# A minibinder against a FAS1 domain-containing protein from Didymodactylos carnosus

An arginine projecting from a strand, with a tyrosine and a lysine nearby, marked one end of the binding site on this FAS1 domain-containing protein from Didymodactylos carnosus. From there the site ran across a helical surface of mixed polar and nonpolar side chains. The binder was a 67-residue minibinder that met it with two helices. All structures and effects described here were predicted by a model, and none was checked by experiment.

Target sequence: MSSVGTTDIDYLTALFDPSRSYENIIKQFNSGILYYYNDPTEFIQSINMNKNKQLTAFIPSECATQLVPKLNELVQIDSIYIDNNDNIKDLAKKYTKVRLFNKNVLGSQLILVQIKNLTNQGDAYKQSNDNSLANLYYNEATELCKGLS

Starting binder sequence: LESKIRNIEELERAVTRLIEYNREVRAEARARGSPEAEEAENNVEILEAKLQSLEEARAIYERLLAQ

Predicted complex (target, then binder):
């Protein structure tokens, strides 16, 4: 049986959802690797507290113009996912970390990021010769991949 | 379109690493005579099919981008 809960996790996702549009979707995800925020101060504080990690951020398009310039310069932010619309396409061209996605399939997009994060975490443990821990993350990522349509 | 290609590329890399991992599990399990070998073989087959589908999707998007 896994002892994953006692180890540090280096690859995380932070979802900023001030309108609470996605609360029901989030219930389906493990809170250990997906952090959900409604308050902008808590969202920014969490990012600043996790400077030694690799974070994937999901933010609403109506916040993008204000948040993207700040987030894009932070070393811990690997990528910034924003729902695609005509008003923000120029941000994706200007800022290299910005990725556009279809908000109607947010759950699927979160699963894809989770597969990447779990695989990267497995790689990190393998590099440090923690093969039992690496296998736990690889096995979880494998099961998520098998469930993809 | 560029975002879709990048997402597919990242997923391809992850799936490739998972295929490598499951092949290693299969080899180790076969050496021990363990029934885990059959499960690992199943995982490899499923993941290889997923990888092929991803590669085909990416090729389509890359062709559209090049136009």
């Amino acid at each position: 049986m896994s002892s994953v809960g006692t180890t540090d996790i280096d690859y995380l996702t932070a979802l900023f959802d001030p309108s609470r549009s996605y609360e029901n979707i989030i219930k389906q995800f493990n809170s250990g690797i997906l952090y959900y925020y409604n308050d902008p101060t808590e969202f920014i504080q969490s990012i600043n507290m996790n400077k030694n990690k690799q974070l994937t951020a999901f933010i609403p398009s109506e916040c993008a113009t204000q948040l993207v310039p700040k987030l894009n310069e932070l070393v811990q932010i690997d990528s910034i996912y924003i729902d695609n619309n005509d008003n923000i396409k120029d941000l994706a061209k200007k800022y290299t970390k910005v990725r556009l996605f279809n908000k109607n399939v947010l759950g699927s997009q979160l699963i894809l990021v989770q597969i990447k994060n779990l695989t990267n975490q497995g790689d990190a443990y393998k590099q440090s010769n923690d093969n039992s821990l690496a296998n736990l993350y690889y096995n979880e990522a494998t099961e998520l991949c098998k469930g993809l349509s | 379109l560029e975002s879709k290609i990048r997402n597919i590329e990242e997923l391809e890399r992850a799936v490739t690493r998972l295929i490598e991992y499951n092949r290693e599990v299969r080899a180790e399990a076969r050496a021990r005579g363990s029934p885990e070998a059959e499960e690992a073989e199943n995982n490899v087959e499923i993941l290889e099919a997923k990888l092929q589908s991803l590669e085909e999707a990416r090729a389509i998007y890359e062709r559209l981008l090049a136009q």

Binder helix 1 ran from the target's Arg99, past Lys116 and Thr119, to Tyr138 and Thr142. Helix 2 lay along the target's Thr142 to Leu148. A script chose the replacements, and each candidate was made from the best design so far and compared with it.

## Y21M

Under Y21M, predicted affinity moved downward. The binder's Tyr21, in helix 1, had packed against the target's Asn135, Tyr138 and Asn139 and hydrogen-bonded to Asn139. Methionine kept Tyr138 and reached Lys126 but left both asparagines. At the other end of the helix, the binder's Ser3 and Asn7 also lost contacts. A flexible thioether was probably a poor substitute for a broad ring with a hydroxyl, and tyrosine was retained.

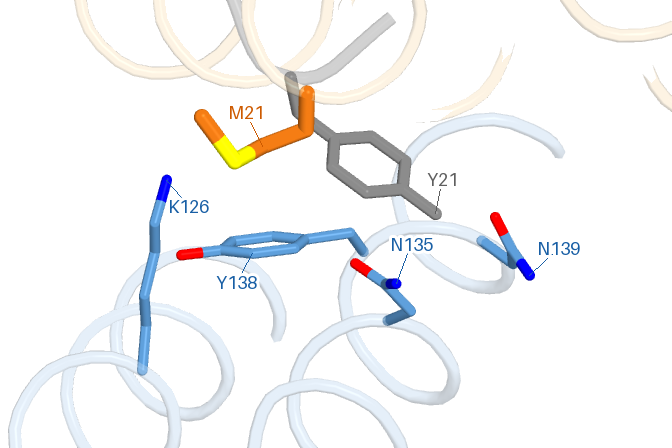
Y21M beside the target's Lys126, Asn135, Tyr138 and Asn139, with the old side chain in gray, the new one in orange and target residues in blue. Dashes in these pictures mark polar contacts in a single prediction; the description keeps to bonds found in a majority of the models.

## I46W

I46W appeared to hurt predicted binding severely. Tryptophan rested against the target's Lys146, as isoleucine had from this position in helix 2. Elsewhere, the binder's Asn7 traded its hydrogen bond to Arg99 for one to Gln109, Ser3 came off Arg99, and Lys50 lost its bond to the target's Leu148 backbone. The bulky indole may have shifted the whole binder without finding a new partner. The candidate was dropped.

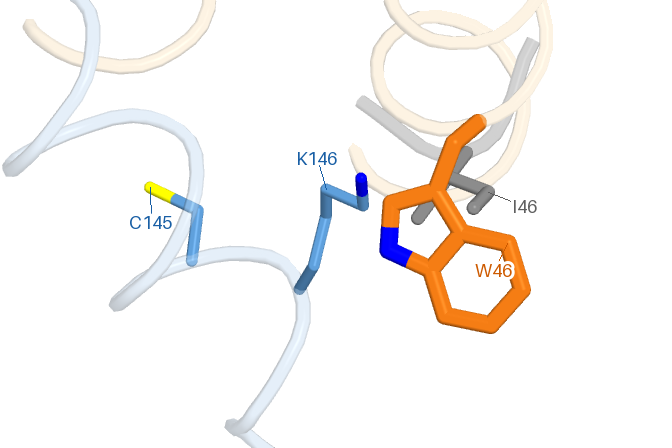
I46W beside the target's Cys145 and Lys146.

## N7E

The predicted effect of N7E was favorable for binding. In helix 1, asparagine had packed on the target's Tyr81 and hydrogen-bonded to Tyr81 and Arg99. Glutamate kept its hold on Tyr81 and bonded to Gln109 in place of Arg99, while the binder's Ser3 and Arg6 lost some contact with the strand.

A longer, negatively charged acceptor plausibly suited a region flanked by the target's Arg99 and Lys116, although it formed no salt bridge here. N7E was carried forward.

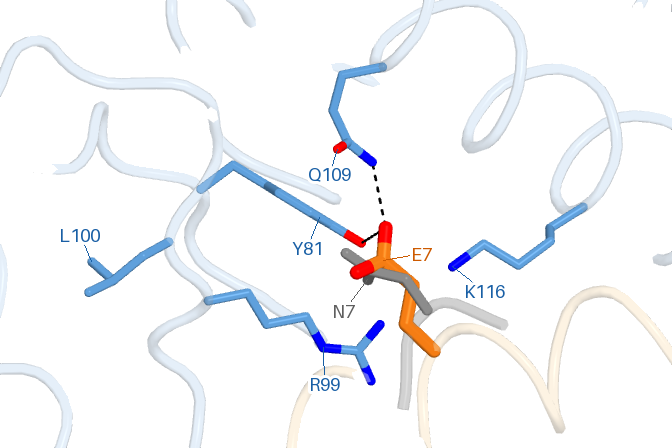
N7E among the target's Tyr81, Arg99, Leu100, Gln109 and Lys116.

## N43S

The binder with N43S was predicted to be comparable to the best design so far. Serine, in helix 2, preserved the asparagine's hydrogen bond to the target's Lys146 but gave up its packing on Thr142. The binder's Lys50 gained contact with Cys145, and its Leu11 lost Ile115. A small polar side chain seemed sufficient here, but with no advantage to serine, Asn43 stayed.

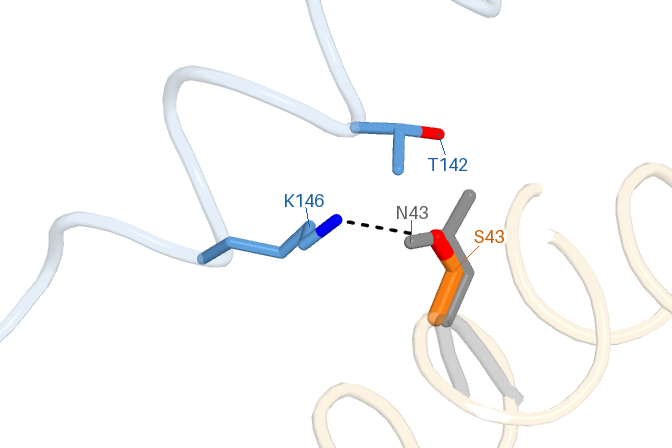
N43S beside the target's Thr142 and Lys146.

## S3Y+R17T+K50L

Against the best design so far, the predicted advantage went to S3Y+R17T+K50L. Near the start of helix 1, serine had by now only grazed the target's Val98 and Arg99. Tyrosine packed on Ala92, Arg99 and Leu100 and hydrogen-bonded to the Leu100 backbone.

At binder position 17, threonine gave up arginine's salt bridge to the target's Asp123 and hydrogen bond to Asn120, kept Thr119 and added Tyr138. In helix 2, Leu50 lost lysine's backbone bond to the target's Leu148 but packed on both Cys145 and Leu148. The binder's Arg6 also regained a bond to the Thr96 backbone, while Glu24 lost its salt bridge to Lys126.

Added packing may have outweighed the lost polar contacts, since exposed charge pairs compete with water. No replacement could be credited alone, and all three were carried forward.

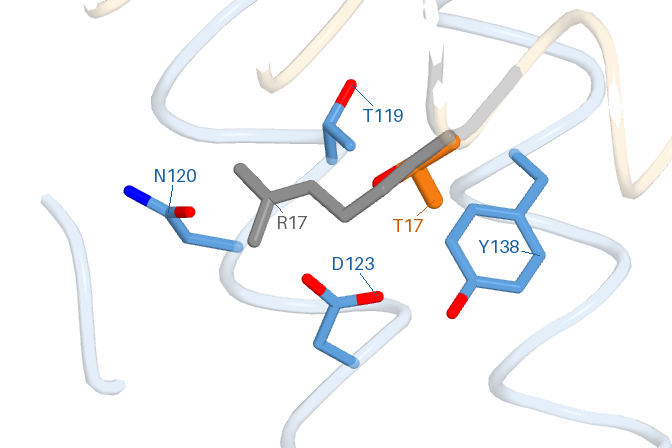
R17T beside the target's Thr119, Asn120, Asp123 and Tyr138.

## Y3E+E10K+N43E

The Y3E+E10K+N43E combination sharply reduced predicted affinity. Binder Glu3 formed a salt bridge to the target's Arg99 but lost tyrosine's contacts with Ala92 and Leu100. In helix 1, Glu10 had bridged to both Arg99 and Lys116, whereas Lys10 made no firm contact. Glu43 paired with the target's Lys146 but sat near the like-charged Glu143.

The binder's Glu7 also gained a bridge to Arg99 while losing its Tyr81 packing and Gln109 bond. The new charge pairs evidently did not make up for the losses, and the candidate was set aside.

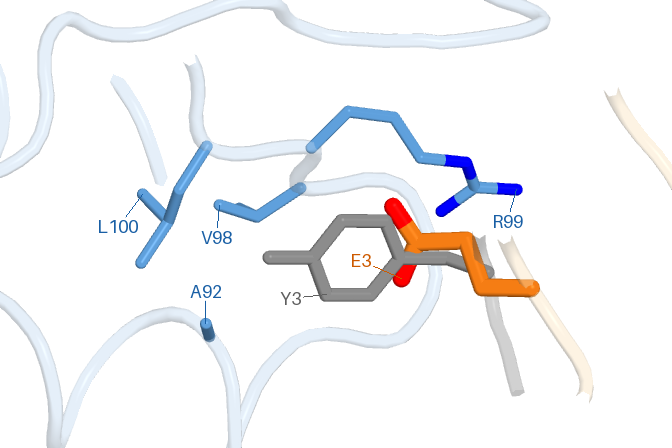
Y3E beside the target's Ala92, Val98, Arg99 and Leu100.

## K4Q

Under K4Q, predicted affinity hardly moved. The helix 1 lysine had only brushed the target's Leu100, and glutamine found no lasting partner. The position seemed peripheral to the interface, and Lys4 was kept.

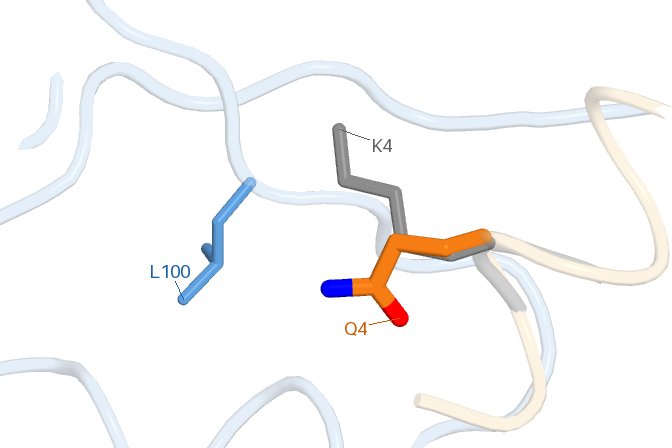
K4Q near the target's Leu100.

## Y3R+E24R+I46A

Y3R+E24R+I46A seemed to hurt binding in the prediction. Binder Arg3 hydrogen-bonded to the target backbone at Ala92, Tyr95 and Val98 and packed on Thr96, but abandoned tyrosine's contacts with Arg99 and Leu100. Arg24 put a positive charge near the target's Lys126, which glutamate had only skimmed. Ala46 was too short to keep isoleucine's packing on Lys146.

Lost packing and charge repulsion could each have offset the new hydrogen bonds. None of these replacements was kept.

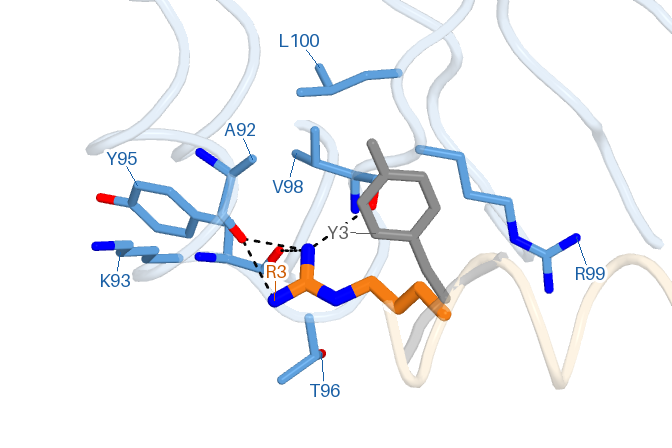
Y3R beside the target's Ala92, Lys93, Tyr95, Thr96, Val98, Arg99 and Leu100.

## R6D

The computed effect of R6D was neutral for binding. The helix 1 arginine had bonded to the target's Thr96 backbone while lying close to the like-charged Arg99. Aspartate removed both the bond and the repulsion, and made only glancing contact with Arg99. The binder's Glu7 gained packing on Arg99 and lost its bond to Gln109. These changes may have cancelled out, and Arg6 remained.

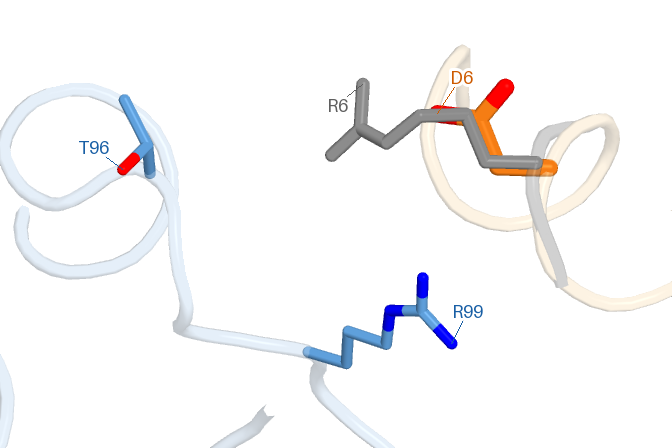
R6D beside the target's Thr96 and Arg99.

## L11Q+Y21L+I46Y

The binder with L11Q+Y21L+I46Y was predicted to be far weaker than the best design so far. In helix 1, Gln11 kept leucine's contact with the target's Leu112 but lost Lys116. Leu21 held only Tyr138, leaving Asn135 and Asn139 as methionine had. Tyr46 packed on the target's Cys145 and Lys146 and bonded to the backbone of Cys145 and Leu148.

The result was consistent with the earlier costs of removing Tyr21 and enlarging Ile46, though the shares could not be separated. The candidate was discarded.

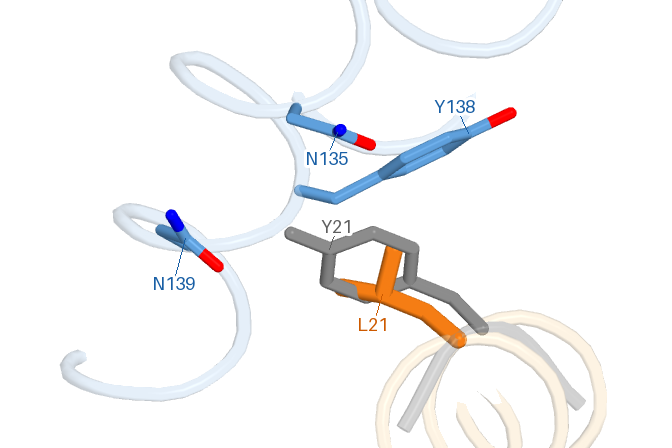
Y21L beside the target's Asn135, Tyr138 and Asn139.

## Y3S+L18M+Y21E

Between Y3S+L18M+Y21E and the best design so far, the prediction heavily favored the existing design. The candidate could not be placed reliably on the target, so its contacts were unknown. It removed both binder tyrosines at this interface and altered Leu18, which had sat against the target's Thr119, Tyr138 and Ala141. Disturbing several packing points along helix 1 at once was a plausible cause, and the replacements were dropped.

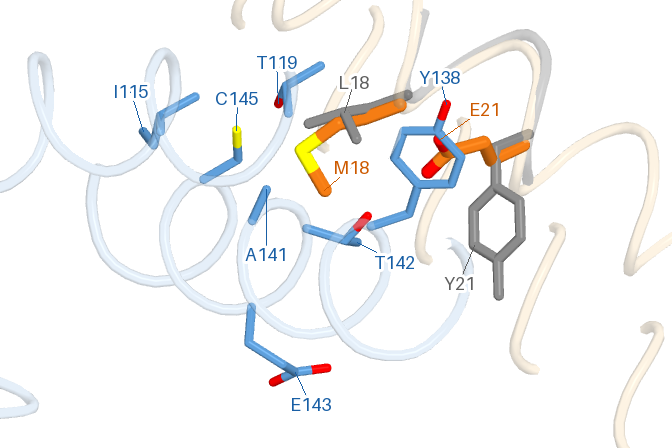
L18M and Y21E, laid onto the earlier design's pose, with the target's Ile115, Thr119, Tyr138, Ala141, Thr142, Glu143 and Cys145.

## E7R

The E7R replacement greatly reduced predicted affinity. Glutamate's hydrogen bonds to the target's Tyr81 and Gln109 disappeared, and arginine made only marginal contact with Tyr81 and Arg99. The binder's Glu10 also lost its salt bridge to Arg99, and Arg6 its bond to Thr96.

With glutamate ahead of asparagine and arginine far behind glutamate, the position appeared to suit a hydrogen-bond acceptor, preferably a negative one. Glu7 stayed.

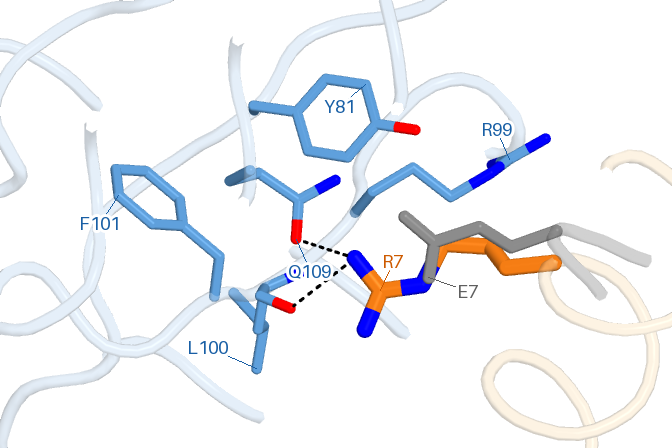
E7R among the target's Tyr81, Arg99, Leu100, Phe101 and Gln109.

## K4Y+Y21N+E39I

Under K4Y+Y21N+E39I, computed affinity fell. Neither binder Tyr4 nor Ile39 engaged the target, although the latter removed a negative charge from helix 2 near the target's Glu143. Asn21 packed on Tyr138 and hydrogen-bonded to Asn135 but lost Asn139.

Farther away, the binder's Glu7 gained salt bridges to Arg99 and Lys116, while Tyr3 lost its Arg99 packing and Leu100 bond. Given the Y21M result, losing the ring at position 21 was a likely contributor. The candidate was not adopted.

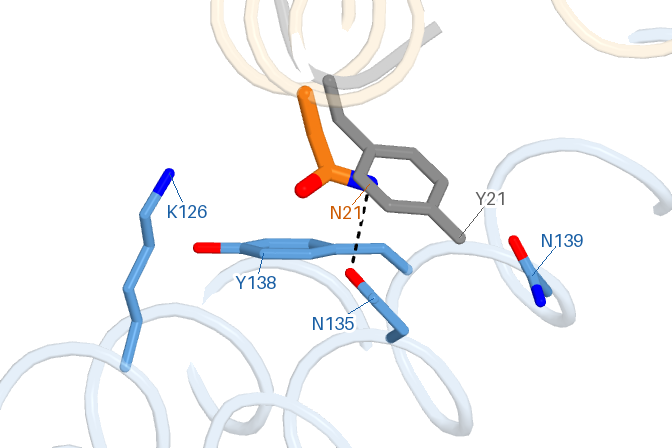
Y21N beside the target's Lys126, Asn135, Tyr138 and Asn139.

## Y3L+R6D+L18Y

Y3L+R6D+L18Y appeared to damage predicted binding badly. The model settled on no dependable binding arrangement. R6D had been neutral alone, which pointed toward the other replacements. Binder Leu3 lacked the ring that had covered the target's Ala92, Arg99 and Leu100, and Tyr18 may have been too large for leucine's place among Thr119, Tyr138 and Ala141. The best design so far stood.

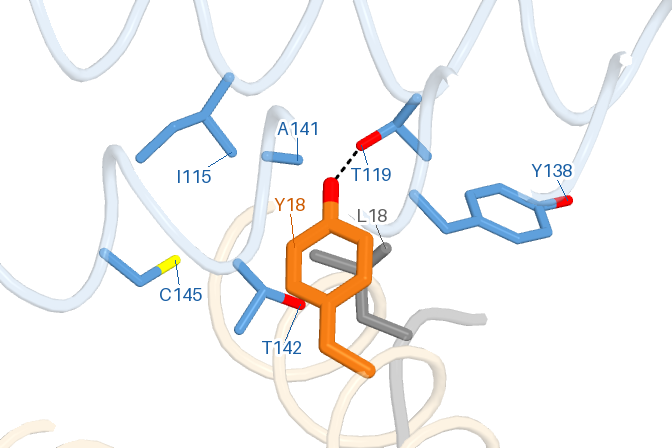
L18Y among the target's Ile115, Thr119, Tyr138, Ala141, Thr142 and Cys145.

## Y3F+E7L+N22R

The predicted effect of Y3F+E7L+N22R was strongly unfavorable for binding. Again the binder's position was uncertain. Phe3 lacked tyrosine's hydroxyl, Leu7 could not make glutamate's hydrogen bonds to the target's Tyr81 and Gln109, and Arg22 replaced a compact helix 1 asparagine that had bonded to Thr142. Removing several polar anchors may have been responsible, and the candidate was dropped.

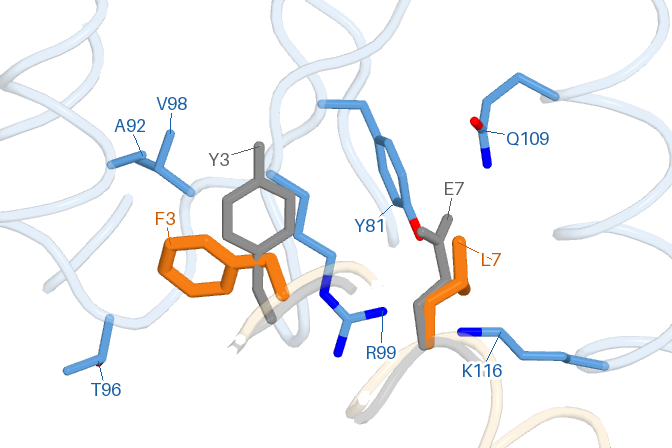
Y3F and E7L, laid onto the earlier design's pose, with the target's Tyr81, Ala92, Thr96, Val98, Arg99, Gln109 and Lys116.

## Y3W+E24I+E39D

The binder with Y3W+E24I+E39D was predicted to bind about as well as the best design so far. Trp3 kept the packing on the target's Arg99 and Leu100, without the Ala92 contact or the backbone bond. Binder Ile24 and Asp39 stayed clear of the target, where the glutamates had merely been near Lys126 and Glu143. Another aromatic ring thus seemed acceptable at position 3, at least in this combination, but the design was left unchanged.

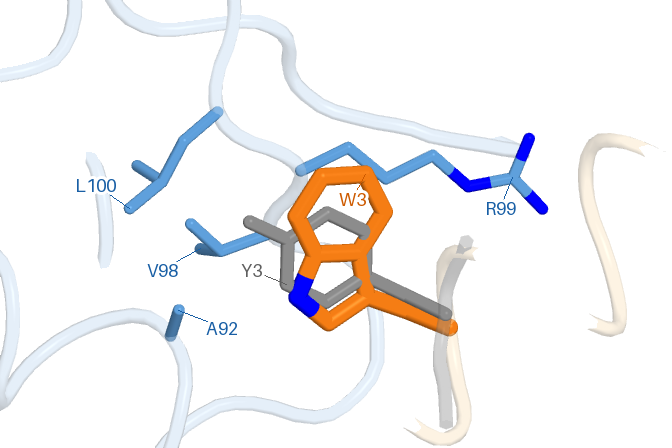
Y3W beside the target's Ala92, Val98, Arg99 and Leu100.

## E10K+N43R+L47A

When E10K+N43R+L47A was compared with the best design so far, the predicted advantage lay with the existing design. Binder Lys10 exchanged salt bridges to the target's Arg99 and Lys116 for a like-charge approach to Arg99. Arg43 paired with Glu143 and bonded to Asn139 but approached the positive Lys146. In helix 2, Ala47 lost leucine's packing on Cys145.

Both candidates containing E10K had fared worse, which suggested a preference for an acid there, although neither isolated it. These replacements were not kept.

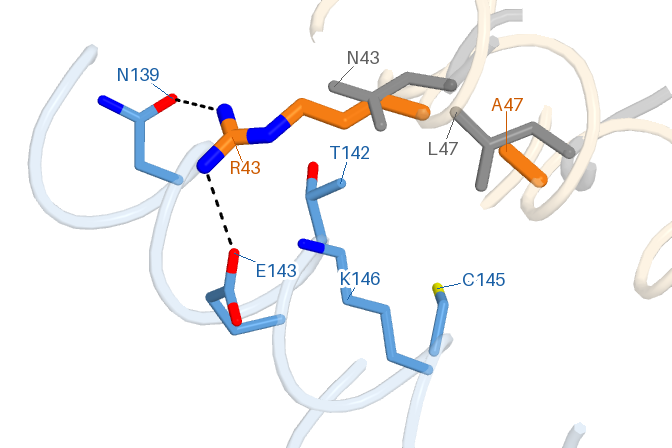
N43R and L47A beside the target's Asn139, Thr142, Glu143, Cys145 and Lys146.

## The resulting design

The best design overall carried S3Y+N7E+R17T+K50L. It was predicted to bind far better than the starting design, with a confidently modelled interface.

Final binder sequence: LEYKIREIEELERAVTTLIEYNREVRAEARARGSPEAEEAENNVEILEALLQSLEEARAIYERLLAQ

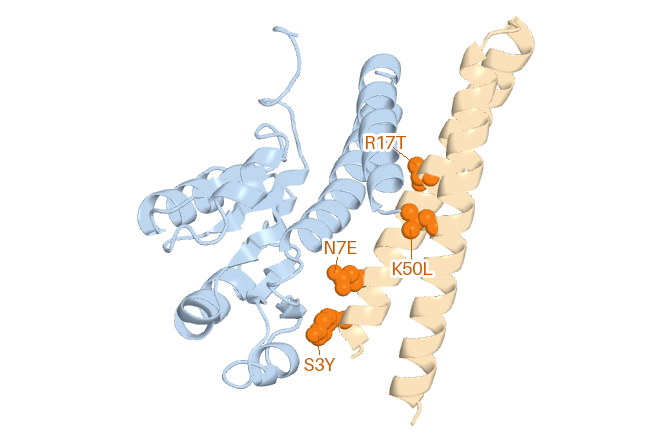
The final complex, with the target in pale blue, the binder in pale orange and the side chains that differ from the start as orange spheres.

## What the predictions favored at this site

At the strand end, the predictions favored glutamate at binder position 7, hydrogen-bonded to the target's Tyr81 and Gln109. Evidence from combined replacements also supported an acid at position 10, between Arg99 and Lys116, and tyrosine or tryptophan at position 3, over Arg99 and Leu100.

Farther along helix 1, they favored tyrosine at position 21, spanning the target's Asn135, Tyr138 and Asn139. Leu11, Thr17, Leu18 and Asn22 completed this face, though none was tested alone. On helix 2, the favored design used medium-sized aliphatic side chains at 46, 47 and 50 against the target's Cys145, Lys146 and Leu148. Position 43 accepted asparagine or serine, and positions 4, 6, 24 and 39 seemed tolerant of some change.

The predictions argued against positive charge at 7 and probably 10, removal of the ring at 21, and bulky aromatics at 46 and possibly 18. They also gave no support to adding salt bridges or backbone hydrogen bonds at the expense of existing packing.